# Point mutants of a minibinder against DNA-3-methyladenine glycosylase II

The target is bacterial DNA-3-methyladenine glycosylase II, a repair enzyme that removes alkylated bases from DNA. The site considered here spans several helices and loops and offers a mixture of nonpolar side chains, charged groups and exposed backbone.

Target sequence: MNFIYSNAEIEYLKHKDKILSDIIDKIGHIEREIDTDLFSSVIHHIIGQQISTKAQATIWKRMKEHLKEINASSILSAGTTGLQSFGMTYRKAEYLTDFATKIQNGEFDLQSITYMSDKEAIDKLTSLKGIGVWTAEMILLFCLQRPNIFSFDDLAIQRGLRMVYHHRKITRKMFEKYQKRFSPYCSVASLYLWAVAGGVIDGMRDYAPKGKVRKNG

Starting binder, 66 residues: SAFYRLPDLVGGSDFYFEFTGLLNYMQQENAFFNERLVREIIEEMRRNGISEEAVELFREWVEEMR

Structure prediction before any mutation:
């Protein structure tokens, strides 16, 4: 139920980066829950687009109560009208039925994603309507437990890097430097960067420039 | 920028991940013009005991991203 990592990943990262080593020692082991079902993870993320977590949970509860099992067959049996009755927009209902149709017809092989490289898996997942690059990376990390996910577009990763390494801004070039350094255990590094960004270590500051009043801000 | 102060004011790791996930969705989908979503997020912040200072910083960030 939790993201699994061991001393092997930790010792690798600590050897590669002494600043991160100090961070890891201060925080200790991170417990982070994972999703165990890939189909449900995709559906859940599509439902969550552009709505609050509470609204998403309400829709999800209604779906589980009425469908019993959330799979391609039950999604298609509900159809767009049935899905909308749970509280989602017509557009989301279309995304869900389109995905379920592709699964049922064999046009999208969900199980094959487990054998793909991270790049191929991201490309495949983002071919689905309602799934962007960031969402695909979160599915790979928190559902498939891929070891080397590092999300440039994640605001908390950006903040964590600025806080740990005292940067005002994280360029693509700088991000790729950290990505190379933390590979092949970028996912573990991400857990610690997220924790830093969340303020778990007292006294760490975000070095980003202040406010929109700056022309280069 | 107001955004860079928000995590310090949101508190708690569980709500922090939920909140930053919502912000990442907004950025991914360019949802800053979705007034219903903005209001729903503010309601969620308040339900979790988040200060009005943090709510104002979130409003400022949404305006910066528009």
């Amino acid at each position: 139920m939790n993201f699994i990592y061991s001393n092997a990943e930790i010792e690798y990262l600590k050897h590669k980066d002494k600043i991160l080593s100090d961070i890891i020692d201060k925080i200790g082991h991170i417990e982070r829950e994972i999703d165990t079902d890939l189909f449900s993870s995709v559906i859940h993320h599509i439902i969550g687009q552009q709505i609050s977590t509470k609204a998403q949970a309400t829709i999800w509860k209604r779906m589980k109560e009425h469908l019993k099992e959330i799979n391609a067959s039950s999604i298609l049996s509900a159809g767009t009208t049935g899905l909308q009755s749970f509280g989602m927009t017509y557009r989301k209902a279309e995304y869900l039925t389109d995905f379920a149709t592709k699964i049922q017809n064999g046009e999208f092989d969900l199980q094959s994603i487990t054998y793909m490289s991270d790049k191929e898996a991201i490309d495949k997942l983002t071919s689905l309507k309602g799934i962007g690059v960031w969402t695909a990376e979160m599915i790979l990390l928190f559902c498939l437990q891929r070891p080397n996910i590092f999300s440039f577009d994640d605001l908390a990763i950006q903040r964590g890097l600025r806080m740990v390494y005292h940067h005002r801004k994280i360029t693509r070039k700088m991000f790729e430097k950290y990505q190379k350094r933390f590979s092949p255990y970028c996912s573990v590094a991400s857990l610690y960067l997220w924790a830093v960004a969340g303020g778990v270590i007292d006294g760490m500051r975000d070095y980003a420039p202040k406010g929109k009043v700056r022309k280069n801000g | 920028s107001a955004f860079y102060r928000l995590p310090d004011l949101v508190g708690g790791s569980d709500f922090y991940f939920e909140f930053t996930g919502l912000l990442n969705y907004m950025q991914q989908e360019n949802a800053f013009f979705n007034e219903r979503l903005v209001r729903e997020i503010i309601e969620e912040m308040r339900r979790n005991g988040i200060s009005e200072e943090a709510v104002e910083l979130f409003r400022e960030w949404v305006e910066e991203m528009r």

All structures and binding outcomes described here are computed, and none has been tested by experiment. In the starting model, binder helix 1 lies against target Leu155, Arg159 and Arg162, helix 2 runs past target Trp194, Ala156 and Trp134, and helix 3 meets the target stretch from Gln50 to Lys54. Each mutant carries one mutation and is compared with the incumbent, the best design up to that point, from which it is made.

(1) Asparagine 34 to isoleucine, in the loop before binder helix 3, gives a poorer predicted binder. Asn34 only grazes target Gln50, and the mutant cannot be placed reliably on the target, so its contacts are unknown. A branched, nonpolar residue may suit this loop less well than asparagine, which is common in turns. The starting design remains the incumbent.

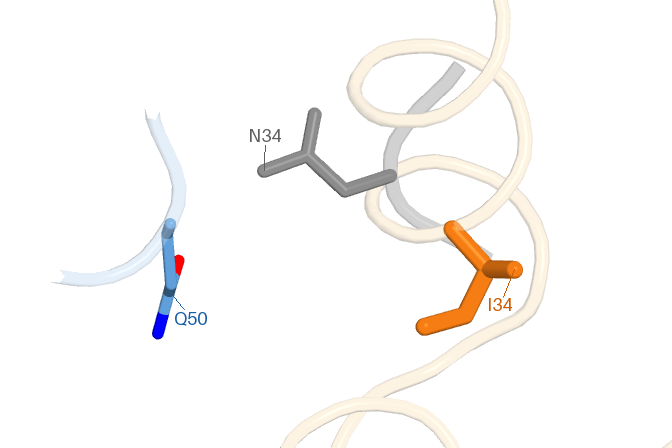
Asparagine 34 to isoleucine beside target Gln50, with the old side chain in gray, the new one in orange and the target in blue. Only one of the repeated predictions is pictured each time, with dashes for its possible hydrogen bonds; only those that persist from model to model count as bonds in the text.

(2) Arginine 36 to tyrosine, in helix 3, leaves computed binding about level. Neither side chain holds a lasting contact with the target, which may explain the indifference. A backbone hydrogen bond appears between binder Ser1 and target Gly211 without evident benefit, and the mutation is not kept.

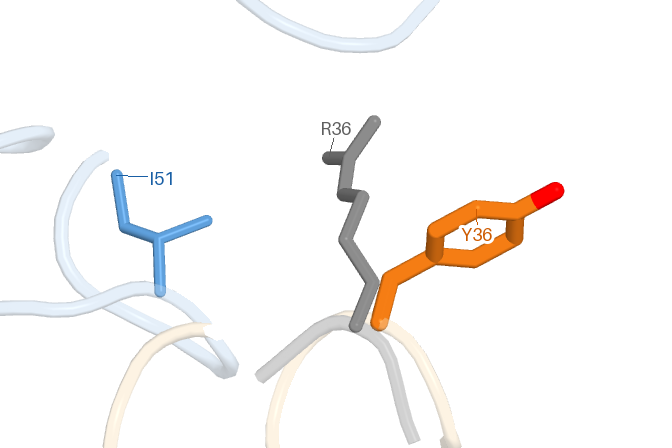
Arginine 36 to tyrosine, shown with target Ile51.

(3) The mutant carrying tyrosine 25 to arginine, in helix 2, is predicted to bind far more tightly. Tyr25 hydrogen-bonds to target His45 and rests against Gln49 and Trp134. Arg25 keeps the Trp134 contact but bonds to the backbone of target Ile51, while binder Glu29 gains hydrogen bonds to target Gln50. The flexible arginine, a good donor to backbone carbonyls, probably lets the helix fit this target loop more closely. This mutant becomes the incumbent.

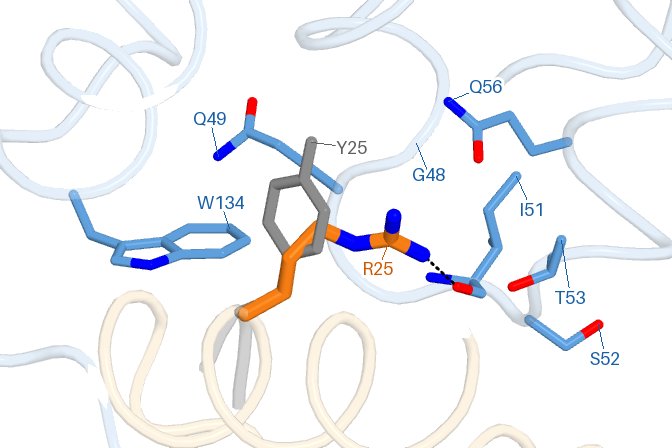
Tyrosine 25 to arginine among target Gly48, Gln49, Ile51 and Trp134.

(4) With arginine 25 to proline, computed binding goes down sharply. The model yields no dependable placement, so the explanation rests on general chemistry. Proline cannot reproduce the arginine's hydrogen bond to target Ile51, has little reach toward Trp134, and is likely to distort helix 2. Arg25 stays.

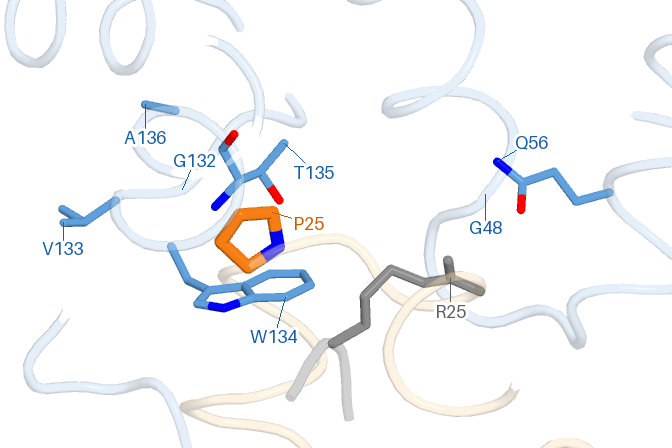
Arginine 25 to proline, overlaid on the incumbent's pose, near target Gly48, Gln56 and Trp134.

(5) Glutamate 44 to arginine, in helix 3, ranks about even with the incumbent and is set aside. Glu44 hydrogen-bonds to target Ser52 and the backbone of Lys54, whereas Arg44 finds no stable partner. Binder Arg47 also loses its packing against target Lys54. These contacts appear to contribute little overall.

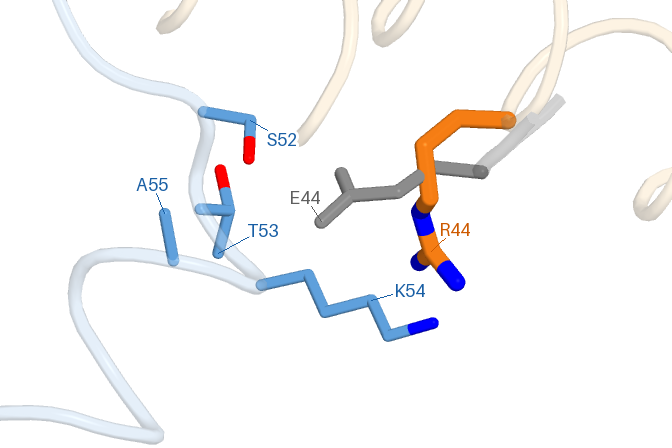
Glutamate 44 to arginine next to target Ser52, Thr53, Lys54 and Ala55.

(6) Tyrosine 16 to phenylalanine, in helix 2, is expected to enhance affinity greatly. Removing the hydroxyl gives up a hydrogen bond to the backbone of target Ala197, but the ring still lies against Ala197 and Gly198 and now reaches Ala156. Elsewhere, binder Leu23 gains contact with target Leu155, and binder Gln27 loses its bond to the backbone of target Asp153. This largely nonpolar patch plausibly prefers a ring with no hydroxyl to strip of water. The mutant takes over as incumbent.

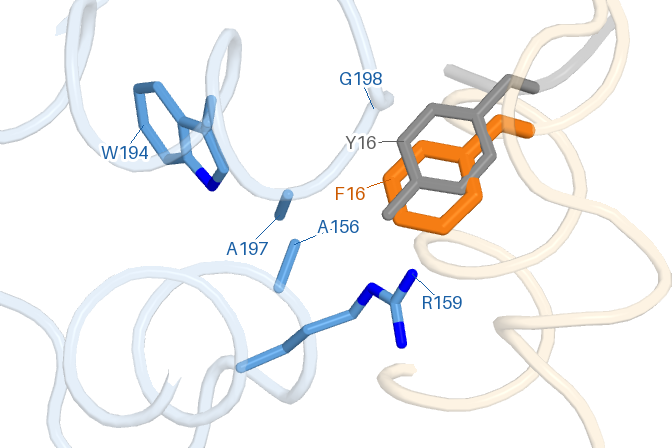
Tyrosine 16 to phenylalanine with target Ala156, Trp194, Ala197 and Gly198.

(7) Computed binding goes up with glycine 11 to alanine, in the loop between helices 1 and 2. Gly11 only brushes target Gly198, and Ala11 extends that faint contact to Arg159, Ala197 and Gly199. Such light contacts do not clearly account for the gain, although the methyl group may fill a small gap or stiffen the loop. Ala11 joins Phe16 and Arg25 in the incumbent.

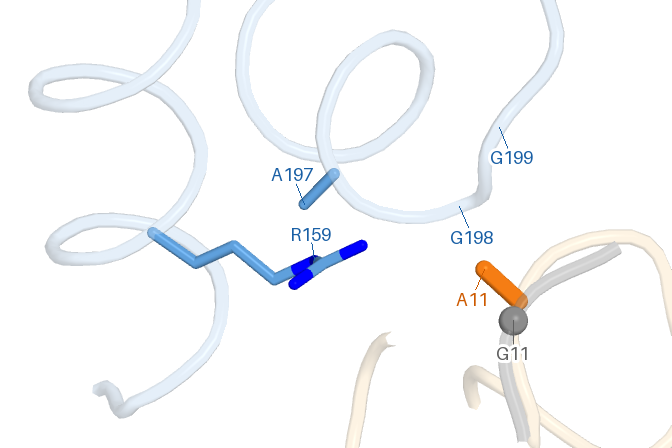
Glycine 11 to alanine near target Arg159, Ala197, Gly198 and Gly199.

(8) Arginine 47 to glutamate, in helix 3, makes no appreciable difference to predicted affinity. Arg47 places a positive charge near target Lys54, and Glu47 turns that pairing into a salt bridge. The exchange looks favorable, but water may screen both the repulsion and the attraction. The incumbent is unchanged.

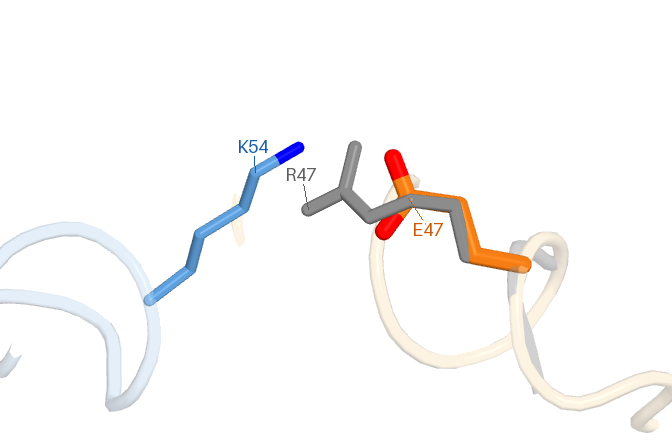
Arginine 47 to glutamate opposite target Lys54.

(9) The arginine 25 to tryptophan mutant is predicted to bind more weakly and is dropped. In the incumbent, Arg25 hydrogen-bonds to the backbone of target Gly48 and Ile51. Trp25 lies against target Gln49, Gln50 and Trp134 but makes neither bond. Binder Glu29 also loses its bonds to target Gln50, and binder Leu22 its contact with target Ser52. As with tyrosine, aromatic packing seems a poor substitute for arginine's hold on the loop backbone.

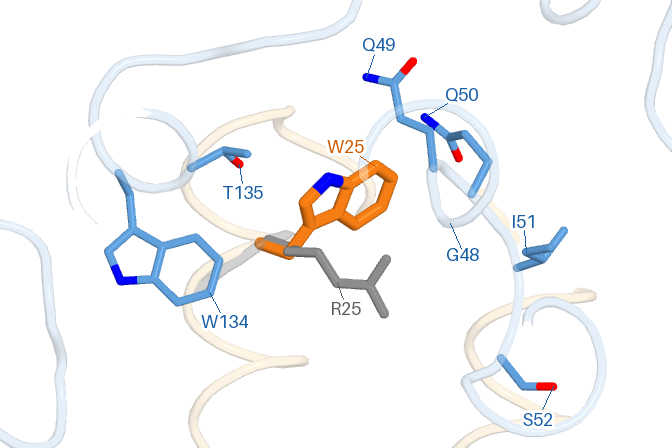
Arginine 25 to tryptophan amid target Gly48, Gln49, Gln50, Ile51 and Trp134.

(10) Tyrosine 4 to phenylalanine, in helix 1, leaves the ranking essentially where it is. Both rings lean on target Arg162, Ala208 and Lys210, so the hydroxyl appears to be neither a help nor a burden, unlike that of binder Tyr16. Packing lapses between binder Phe3 and target Leu155 and between binder Arg25 and target Gly48. Tyr4 is retained.

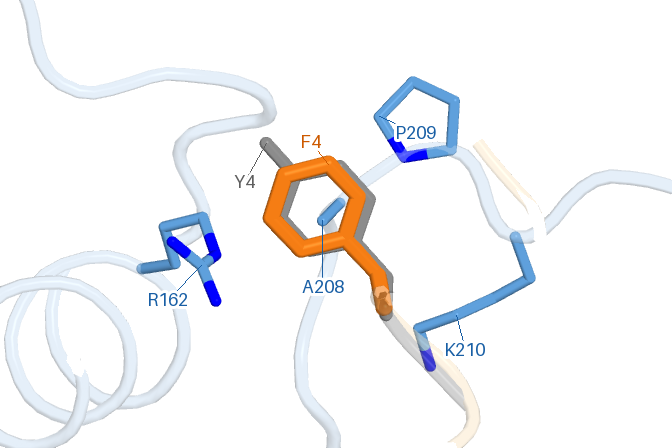
Tyrosine 4 to phenylalanine alongside target Arg162, Ala208, Pro209 and Lys210.

(11) After the mutation of glutamate 18 to lysine, in helix 2, computed binding holds steady. Glu18 touches and hydrogen-bonds to target Thr53, which Lys18 scarcely reaches. Binder Glu44 loses bonds to target Ser52 and Thr53, while binder Gln28 gains packing against target Trp134. Either the lost bonds are worth little or the new contact offsets them. The mutation is not carried forward.

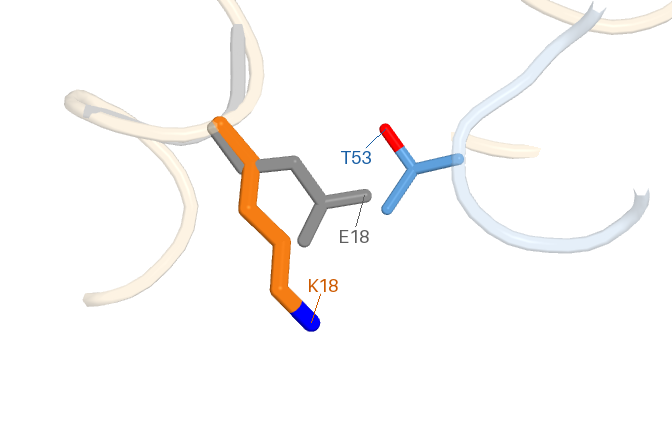
Glutamate 18 to lysine beside target Thr53.

(12) Glutamate 44 to threonine gives a comparable predicted binder, and the incumbent stands. The shorter side chain forfeits the hydrogen bonds to target Ser52 and the backbone of Thr53 and Lys54, and settles on nothing in their place. Together with mutant 5, this suggests that water serves these target groups about as well as Glu44 does.

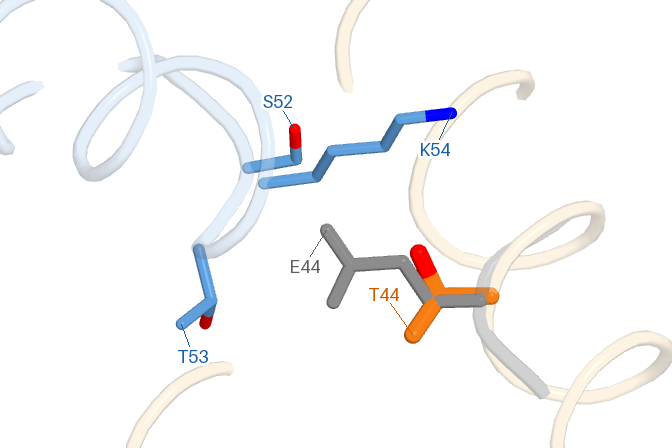
Glutamate 44 to threonine with target Ser52, Thr53 and Lys54.

(13) Glutamate 40 to histidine, in helix 3, is expected to leave affinity much the same. A hydrogen bond to target Ser52 dwindles to a glancing contact. Binder Leu37 gains packing against that serine, and binder Phe3 loses its contact with target Leu155. With no net advantage, the mutation is passed over.

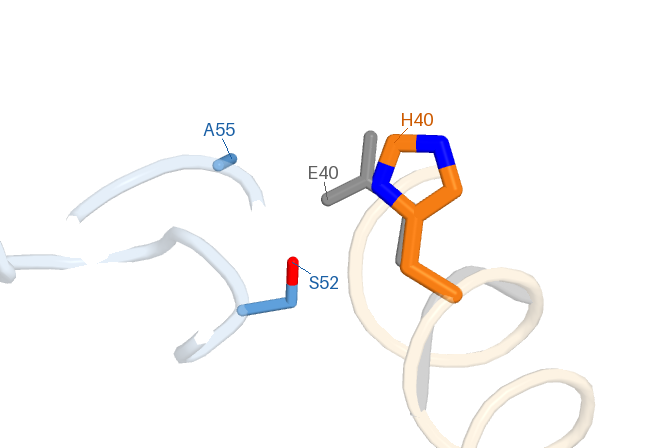
Glutamate 40 to histidine near target Ser52 and Ala55.

(14) Proline 7 to phenylalanine, in helix 1, ranks alongside the incumbent and is not adopted. Pro7 rests against target Arg159, and the larger ring reaches Leu155 as well. Any benefit may be cancelled elsewhere, since binder Arg5 loses contact with target Lys210 and binder Glu44 loses its bond to the backbone of target Thr53.

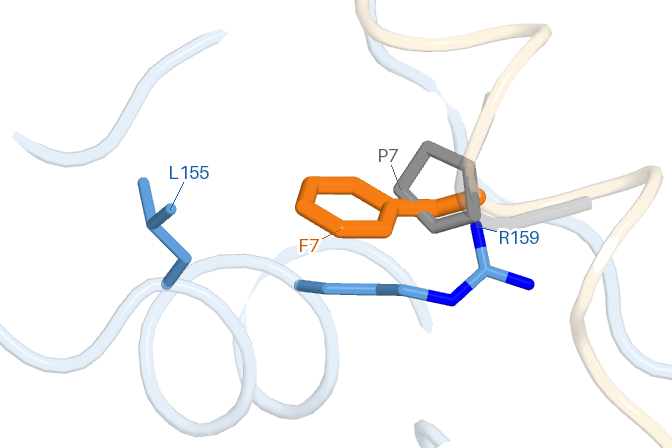
Proline 7 to phenylalanine next to target Leu155 and Arg159.

(15) Glutamate 40 to glycine has no clear effect on computed binding and is not kept. The hydrogen bond to target Ser52 again gives way to a marginal contact, while binder Glu44 gains packing against target Ser52 and Thr53, and binder Gln28 against target Trp134. Tolerance of both histidine and glycine suggests that the Glu40 side chain is dispensable.

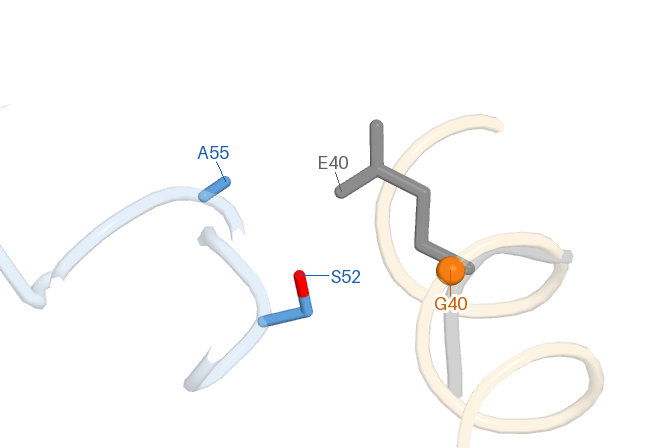
Glutamate 40 to glycine, shown with target Ser52 and Ala55.

The best design overall is mutant 7, which combines tyrosine 25 to arginine, tyrosine 16 to phenylalanine and glycine 11 to alanine. It ranks far higher than the starting design, and its interface is predicted with confidence.

Final binder: SAFYRLPDLVAGSDFFFEFTGLLNRMQQENAFFNERLVREIIEEMRRNGISEEAVELFREWVEEMR

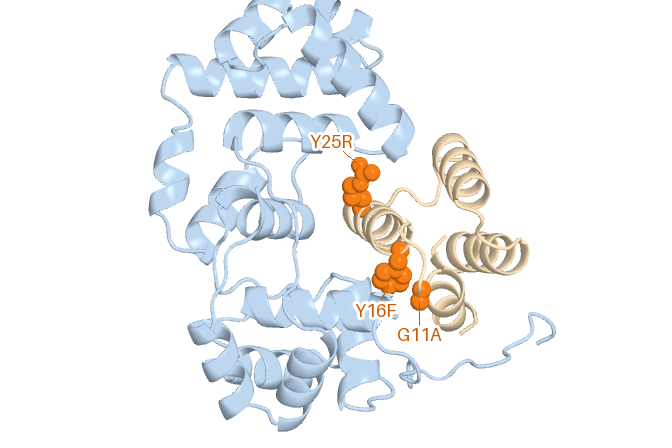
The whole final complex, with the target in pale blue, the binder in pale orange and the side chains of binder Ala11, Phe16 and Arg25 as orange spheres.

The predictions favor a binder anchored through helix 2, with different chemistry at positions 16 and 25. Position 25 does best with arginine, which bonds to the backbone of target Gly48 and Ile51 while lying against Trp134. Position 16 does best with phenylalanine, a nonpolar ring for target Ala156, Ala197 and Gly198. In the binder's loops, alanine is preferred to glycine at position 11, and asparagine to isoleucine at position 34, where it hydrogen-bonds to target Gln50 in the final model.

That model also pairs binder Asp8 with target Arg159 and Lys210, binder Phe17 with target Trp194, binder Asn24 with target Asp154, and binder Gln28 with target Val133 through Thr135, although no mutant tests these binder residues. The substitutions tried at binder positions 4, 7, 18, 36, 40, 44 and 47 change little, even when they add a salt bridge or remove hydrogen bonds. The predictions argue against proline or a bulky aromatic at position 25, a ring hydroxyl at position 16, and isoleucine at position 34.